A proline sits in a short loop between two helical stretches of gastrotropin isoform X1 from Anatidae, the duck family. This protein, possibly represented here by just one domain, was the target for a 112-residue nanobody.

Target sequence: MKLLQEPCLQLCQSVSQGNSRWIQRMICGLKEIRCVAILHYQPHLQGNMAFTGKYEFESDENYDDFVKAIGLPSEKVEMGRNCKIVTEVVQNGNDFTWTQHFPGGRTTTNTFTIGKEADMETMGGKKFKATVKMEGGKVVADFPNYHHTAEIAGGKLVELSTASGVTYKRTSKKIA

Starting nanobody: EVQLVESGGGLVQAGGSLRLSCVASGIDFDDYMQAWYRQPPGNERDWVATIEGGTPSYADSVKGRFTVSRDNAKNTLYLQMNSLEPEDTATYYCWDYFDIIWGQGTLVTVSS

Predicted complex (target, then binder):
């Protein structure tokens, strides 16, 4: 058994063995899109690199209500609690390279351009298409039953995930 | 449009059996995680059974009596319920993890 010291990675590995990544995106992969609010913070070159940085999970709000609302079985809930994902973003204008480092060493990288449909991949290799938008200085990803926004507020990455009428908030601090 | 539609509920005598079906449209059930939940009258929704990568798991209250299965060719999730008890009376909901979607439910009433 590969018991990892951080519960989130074990949940992500369990889900990836099942070949699905959308709930991983919601529990461990909620961080695949980060770094937004810098757009309004800095001028020209910094605006073109506004989201560039390395961010580490710091705190969250409403986790229990969210995982209950989406129907996550209780054993998976405990595995995903306080997942410390590190997200690295490289932004060049509207072009993003988005890398998530999961506890236990797994890494997922996606490249996309704002407003253009992109081929994206979950941590477990499931491919999907998404068009990431910029609205009101926030990065926005919409799916039929899941809405995600990301912004920089107070120098931190703040992500909101809404599903089944419940909104989950994650805050990640900049570490580089 | 993505939908999950449950069927097979109804009124049954204690000790009886029912088989519930959940047909997906607009999505394909893959080898990922699907589940059955139930909501007894006046109570919260409770987990019943999960099938993940072909491996089932069950709540203690239904182990040995209920069987979950999935037929990907028919895009259908099943719950075989045997040895039904009045405490199994509930609305049963199908759930798909990947799309975060619930069915509308099918009512099961078990009479003594």
């Amino acid at each position: 058994m590969k018991l990892l010291q951080e519960p989130c990675l074990q949940l992500c590995q369990s889900v990836s063995q099942g070949n699905s990544r959308w709930i991983q995106r919601m529990i461990c992969g909620l961080k695949e899109i980060r770094c937004v609010a810098i757009l309004h913070y800095q001028p020209h070159l910094q605006g073109n690199m506004a989201f560039t940085g390395k961010y580490e999970f710091e705190s969250d709000e409403n986790y229990d209500d969210f995982v209950k609302a989406i129907g996550l079985p209780s054993e998976k809930v405990e595995m995903g609690r306080n997942c410390k994902i590190v997200t690295e973003v490289v932004q060049n204008g509207n072009d993003f390279t988005w890398t998530q480092h999961f506890p236990g060493g797994r890494t997922t990288t996606n490249t996309f351009t704002i407003g253009k449909e992109a081929d994206m991949e979950t941590m477990g290799g499931k491919k999907f298409k998404a068009t990431v938008k910029m609205e009101g200085g926030k990065v926005v990803a919409d799916f039929p039953n899941y809405h995600h926004t990301a912004e920089i507020a107070g120098g931190k990455l703040v992500e909101l995930s809404t599903a089944s009428g419940v909104t989950y908030k994650r805050t990640s601090k900049k570490i580089a | 449009e993505v939908q999950l539609v449950e069927s097979g509920g109804g009124l049954v005598q204690a000790g009886g059996s029912l088989r519930l079906s959940c047909v997906a449209s607009g999505i394909d059930f893959d080898d990922y995680m699907q589940a059955w939940y139930r909501q007894p009258p006046g109570n919260e929704r409770d987990w019943v059974a999960t099938i993940e990568g072909g491996t089932p798991s069950y709540a203690d209250s239904v182990k040995g009596r209920f069987t979950v299965s999935r037929d990907n060719a028919k895009n259908t999730l099943y719950l075989q319920m045997n040895s039904l008890e009045p405490e199994d009376t509930a609305t049963y909901y199908c759930w798909d993890y990947f799309d975060i979607i619930w069915g509308q439910g099918t009512l099961v009433t078990v009479s003594s």

Every structure and binding effect below was computed, so each is a plausible guess and none is a measurement. Numbering runs sequentially along each chain and follows no antibody scheme. Substitutions always refer to the binder, and the starting design served as the initial running best.

Trial 1 combined D31N in CDR1 with F98Y in CDR3. The starting design could not be placed reliably on the target, so neither old residue had known contacts. With these substitutions, the predicted affinity fell. Removing a charge and adding a hydroxyl left the placement just as uncertain.

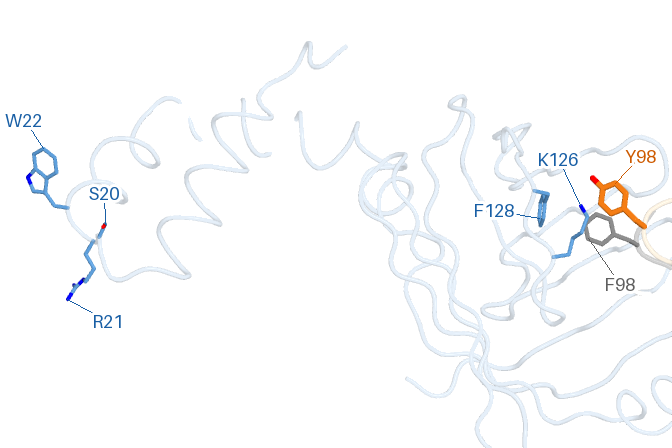
F98Y with target W22, K126 and F128; in the close-ups, old side chains are gray, new ones orange and target residues blue. Only one of the repeated predictions is pictured each time, with dashes for its possible hydrogen bonds; some don't hold up in repeat predictions, and the text doesn't count them.

Trial 2 paired Y32G in CDR1 with F98I, replacing two aromatics whose partners were still unknown. The binder appeared, in the prediction, to bind less tightly. Losing the rings may have cost packing surface, but there was no dependable pose to check this against.

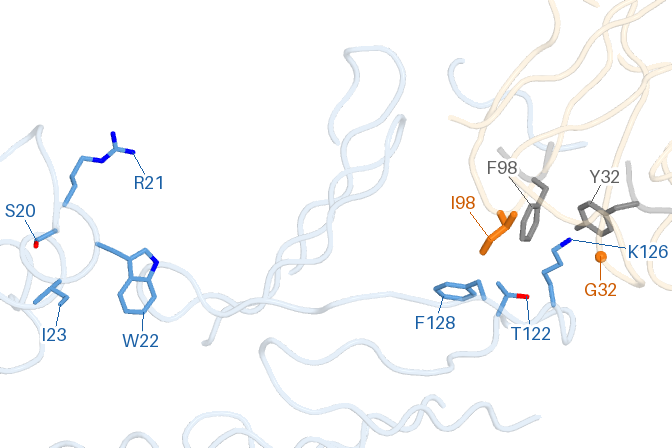
Y32G and F98I with target W22, T122, K126 and F128.

Trial 3 made D31R, F98Y and D99L, exchanging two acids and a phenylalanine, all without assigned contacts. The combination was predicted to be affinity-reducing. It made the loops more positive, yet no clear binding mode emerged to explain the loss.

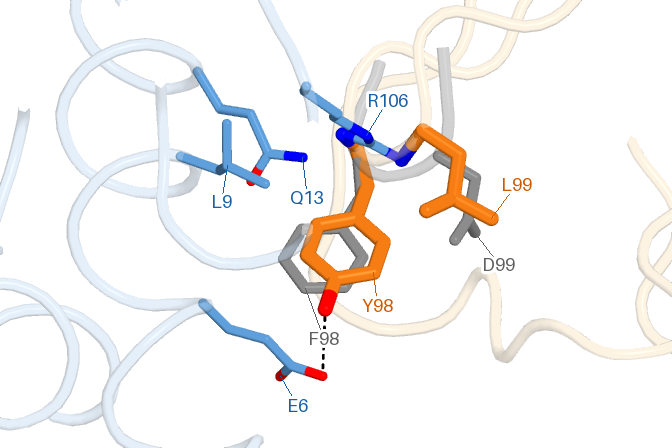
F98Y and D99L with target E6, L9, Q13 and R106, the old binder overlaid on the new pose.

Trial 4 brought together Y32F, M33L and F98H, again at positions with no established partners. The computed result for binding was a loss relative to the running best. The complex remained ill-defined, and no single substitution could be blamed.

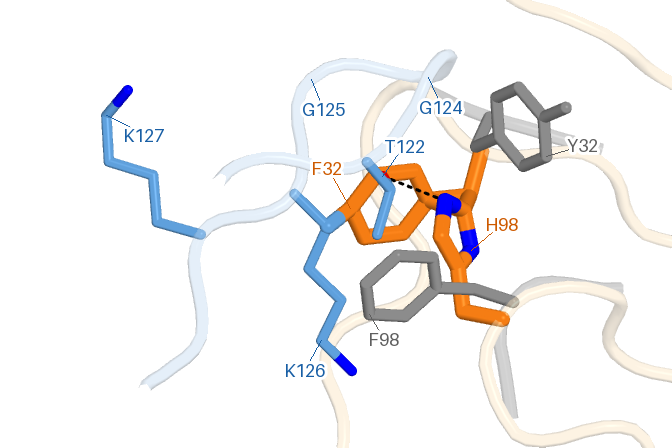
Y32F and F98H with target T122, G124 and K126, the old binder overlaid on the new pose.

Trial 5 tested F98K alone, swapping the unplaced ring for a flexible, positively charged chain. Carrying it, the binder was impaired in predicted binding. Lysine evidently suited this design less than phenylalanine, though no contacts showed why.

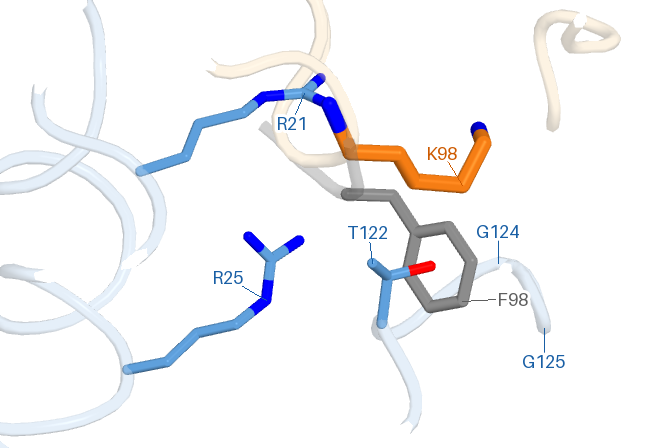
F98K with target R21, R25 and T122, the old binder overlaid on the new pose.

Trial 6 made I100R in CDR3, where the isoleucine's neighbors were likewise unknown. The modelled affinity dropped. The arginine could not be located with confidence either, so a preference for a nonpolar side chain here was only a guess.

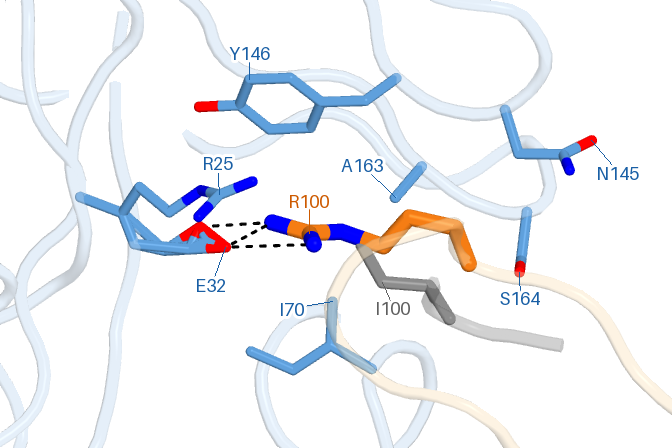
I100R with target I70, N145 and Y146.

Trial 7 made W95S, removing a large CDR3 ring that had no defined partner. The binder was predicted to bind about as tightly as before, and the starting design was kept. The serine made no lasting contact. A tie with so uncertain a parent said little about the tryptophan's worth.

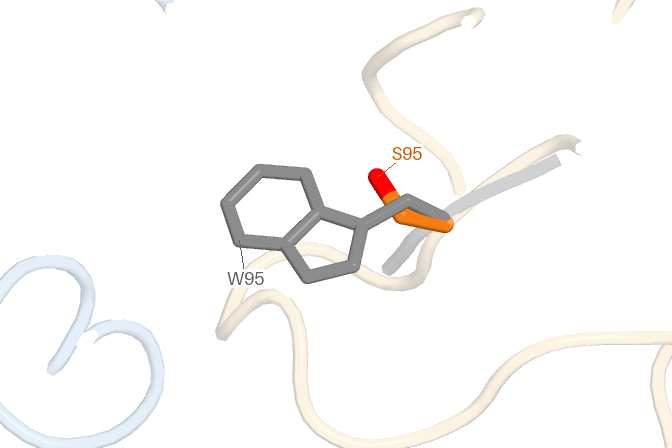
W95S, the old binder overlaid on the new pose, with no target residue close enough to draw.

Trial 8 made P56T in CDR2, replacing a proline with no known contacts. The change was predicted to be strongly affinity-enhancing, and the variant became the running best. The binder now had a defined pose against target P73, the loop proline, although T56 itself made no consistent contact. Proline restricts the backbone and lacks an amide hydrogen, so its removal may have let CDR2 settle into a better shape.

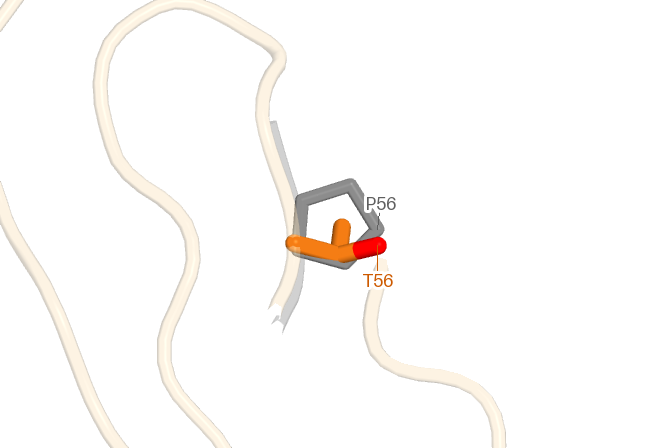
P56T, the old binder overlaid on the new pose, with no target residue close enough to draw.

Trial 9 combined T50L, Y97M and F98G. In CDR2, T50 had grazed target P73 and E75, while Y97 had rested on target L72, and F98 on target T122, K126 and F128. Computed binding was roughly at parity with the running best, which was retained. The pose shifted: L50 packed against target P73 and K76, M97 stayed on L72, and G98 only brushed K126. Binder W47 also gained a hydrogen bond to target S74. Gains around the proline may have offset the missing ring.

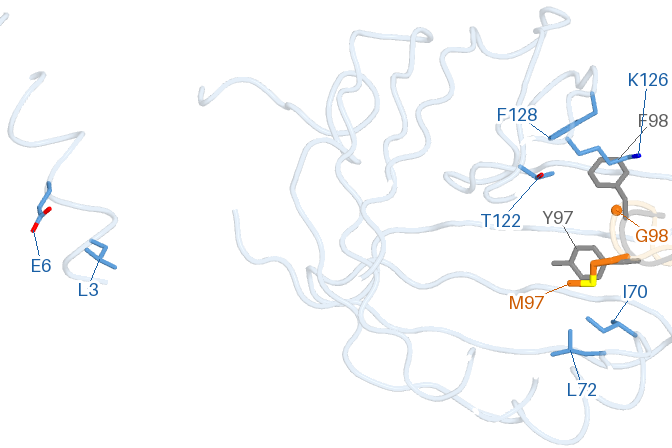
Y97M and F98G with target L72, T122, K126 and F128.

Trial 10 made Y32L, M33F and D99H. Y32 had lain against target K126 and M33 against target P73, while D99 had a backbone hydrogen bond to target N145. Carrying these substitutions, the binder was severely impaired in predicted binding and lost its defined pose. A rigid phenyl ring may have fitted poorly against the proline, but either accompanying change could also have been responsible.

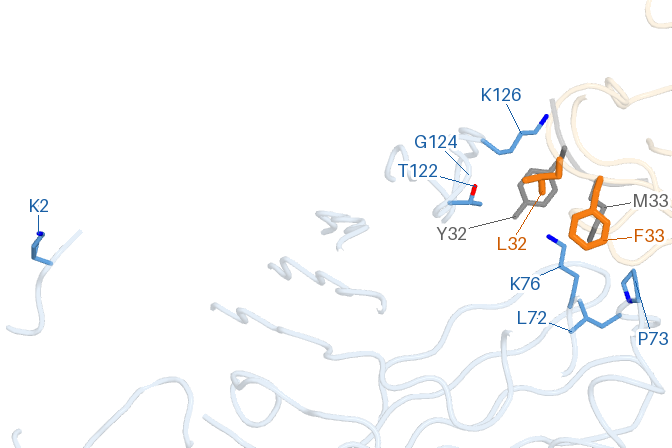
Y32L and M33F with target P73, K76 and K126.

Trial 11 made Y97G alone, removing the ring that leaned on target L72. Predicted affinity stayed about where it was, and the running best stood. The glycine had no persistent contact, which suggested that the tyrosine's packing contributed little overall.

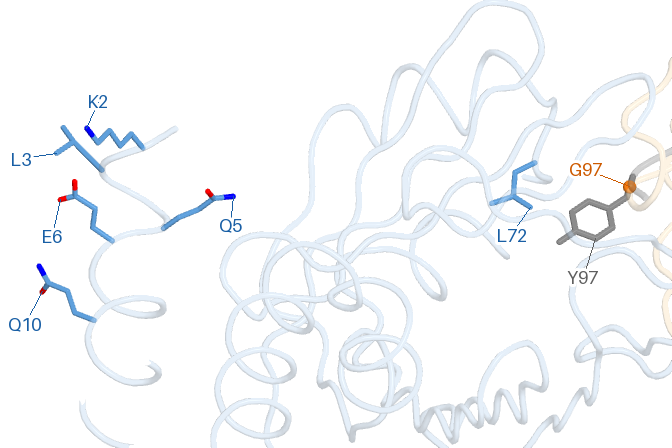
Y97G with target L3, E6 and L72.

Trial 12 combined S57E, Y97K and F98L. In CDR2, S57 had hydrogen-bonded to target E75; Y97 had touched target L72, and F98 the target's T122, K126 and F128. The binder appeared to bind far less tightly in the model, with no reliable pose remaining. Since positions 97 and 98 had tolerated other changes, suspicion fell on S57E, which would replace a small hydrogen-bond donor with a longer acid facing another acid. It was not tested alone.

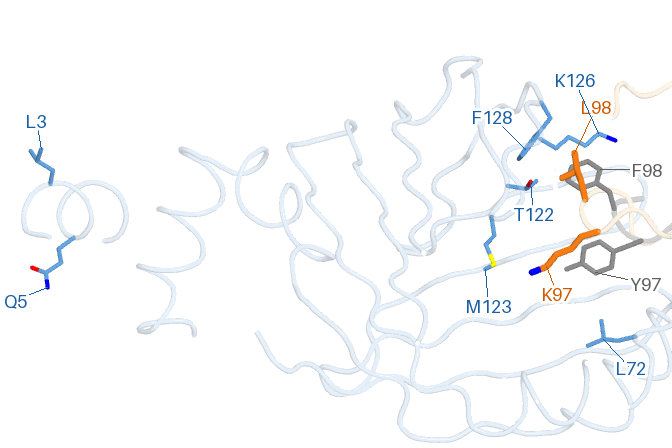
Y97K and F98L with target L72, T122, K126 and F128.

Trial 13 paired M33L with Q34K in CDR1. M33 had packed on target P73, whereas Q34 had no regular partner. The pair was predicted to be affinity-enhancing and joined P56T in the running best. L33 reached both P73 and K76 of the target, while K34 made no stable contact. Nearby, binder D30 now packed on target K126, and Y32 hydrogen-bonded to target T122 and the G124 backbone. Branched leucine may have fitted the proline and the lysine's nonpolar stem better, seating CDR1. However, M33L had also been part of the loss in trial 4, before a pose existed, and Q34K may share the credit here.

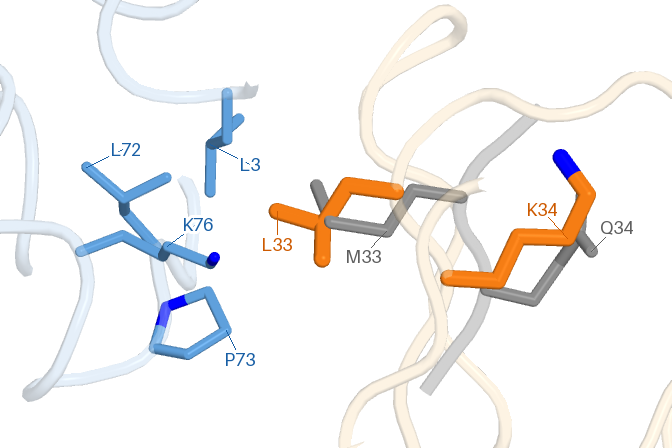
M33L and Q34K with target L72, P73 and K76.

Trial 14 made A35V in CDR1 and I100H. A35 had just reached target P73, and I100 had nestled against target I70 and Y146. The computed result was a large loss in binding relative to the running best, and the pose became uncertain. Valine may have crowded the proline, or polar histidine may have suited the hydrophobic patch poorly. The latter reading agreed with the earlier loss from I100R.

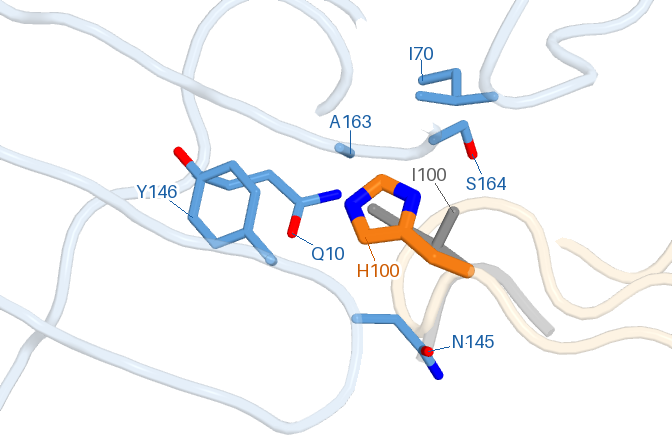
I100H with target I70, N145 and Y146, the variant overlaid on the earlier design's pose.

Trial 15 combined L33F, A35G and S57R. L33 had covered target P73 and K76, A35 had skimmed P73, and S57 had hydrogen-bonded to target E75. Carrying them, the binder was greatly impaired in predicted binding and could no longer be placed. Phenylalanine at 33 had now featured in two collapses, as had a long, charged residue at 57, of either sign. Fit may therefore have mattered more than charge, though neither position was isolated.

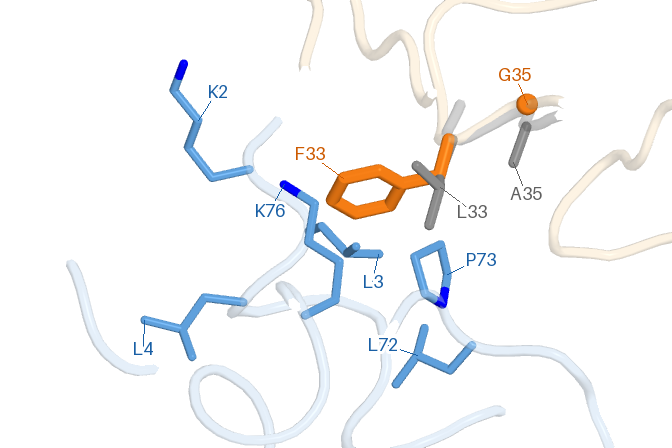
L33F and A35G with target L72, P73 and K76, the variant overlaid on the earlier design's pose.

Trial 16 made G54S in CDR2 together with Y97G and D99Y. G54 had no sustained contact. Y97 now packed on target E6 and L72 and hydrogen-bonded to the E6 backbone, while D99 held its backbone bond to target N145. With these substitutions, predicted affinity rose, giving a new running best. Y99 kept the N145 bond, which needs no particular side chain, and neither S54 nor G97 engaged the target steadily. Binder Y32 lost its hydrogen bonds to target T122 and G124, along with its packing on G124. The contacts did not explain the gain.

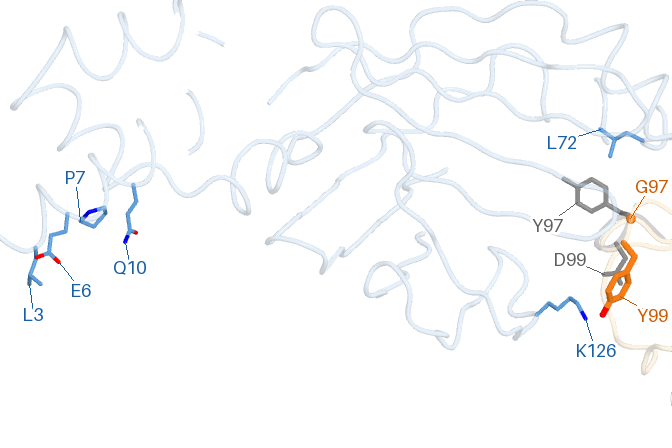
Y97G and D99Y with target E6, L72 and K126.

That variant was the overall best, carrying M33L, Q34K, G54S, P56T, Y97G and D99Y. It was predicted to bind far better than the start, with an interface modelled at moderate confidence.

Final nanobody: EVQLVESGGGLVQAGGSLRLSCVASGIDFDDYLKAWYRQPPGNERDWVATIEGSTTSYADSVKGRFTVSRDNAKNTLYLQMNSLEPEDTATYYCWDGFYIIWGQGTLVTVSS

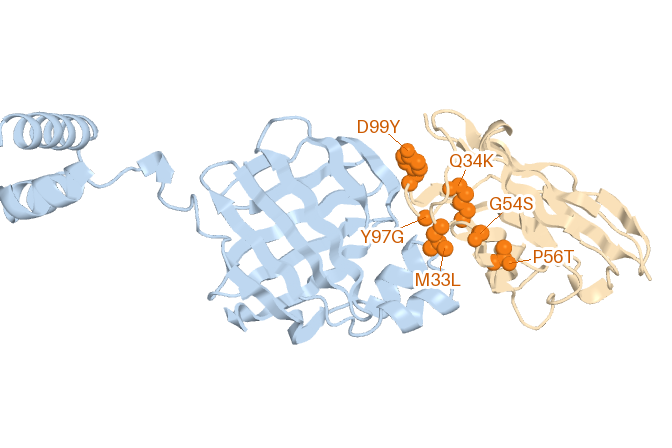
The final complex, with the target pale blue, the binder pale orange and side chains that differ from the start as orange spheres.

The predictions favored a binder that wrapped the target's I70 to P73 stretch in nonpolar and aromatic side chains. Binder W95 lay along it and hydrogen-bonded to the I70 backbone, and L33 covered target P73 and K76. From the framework, W47 packed on P73, W102 packed on G71, and Y37 hydrogen-bonded to the backbone of G71 and L72. An aliphatic I100 suited target I70 and Y146. Binder Y32 and F98 laid their rings on target T122 and K126, with F98 also reaching F128, although that ring could be traded away when other contacts changed.

Around this core, the modelled interface paired acids with the target's lysines, D30 with K126 and E52 with K76. It also used the small hydroxyl side chain of S57 for target E75, and the backbone of position 99 for target N145. Position 97 needed no side chain.

The predictions argued most clearly against proline at binder position 56 and, on the starting design, lysine at 98 or arginine at 100. More tentatively, because the substitutions came in groups, they disfavored phenylalanine at 33, replacing the alanine at 35, long charged residues at 57 and histidine at 100.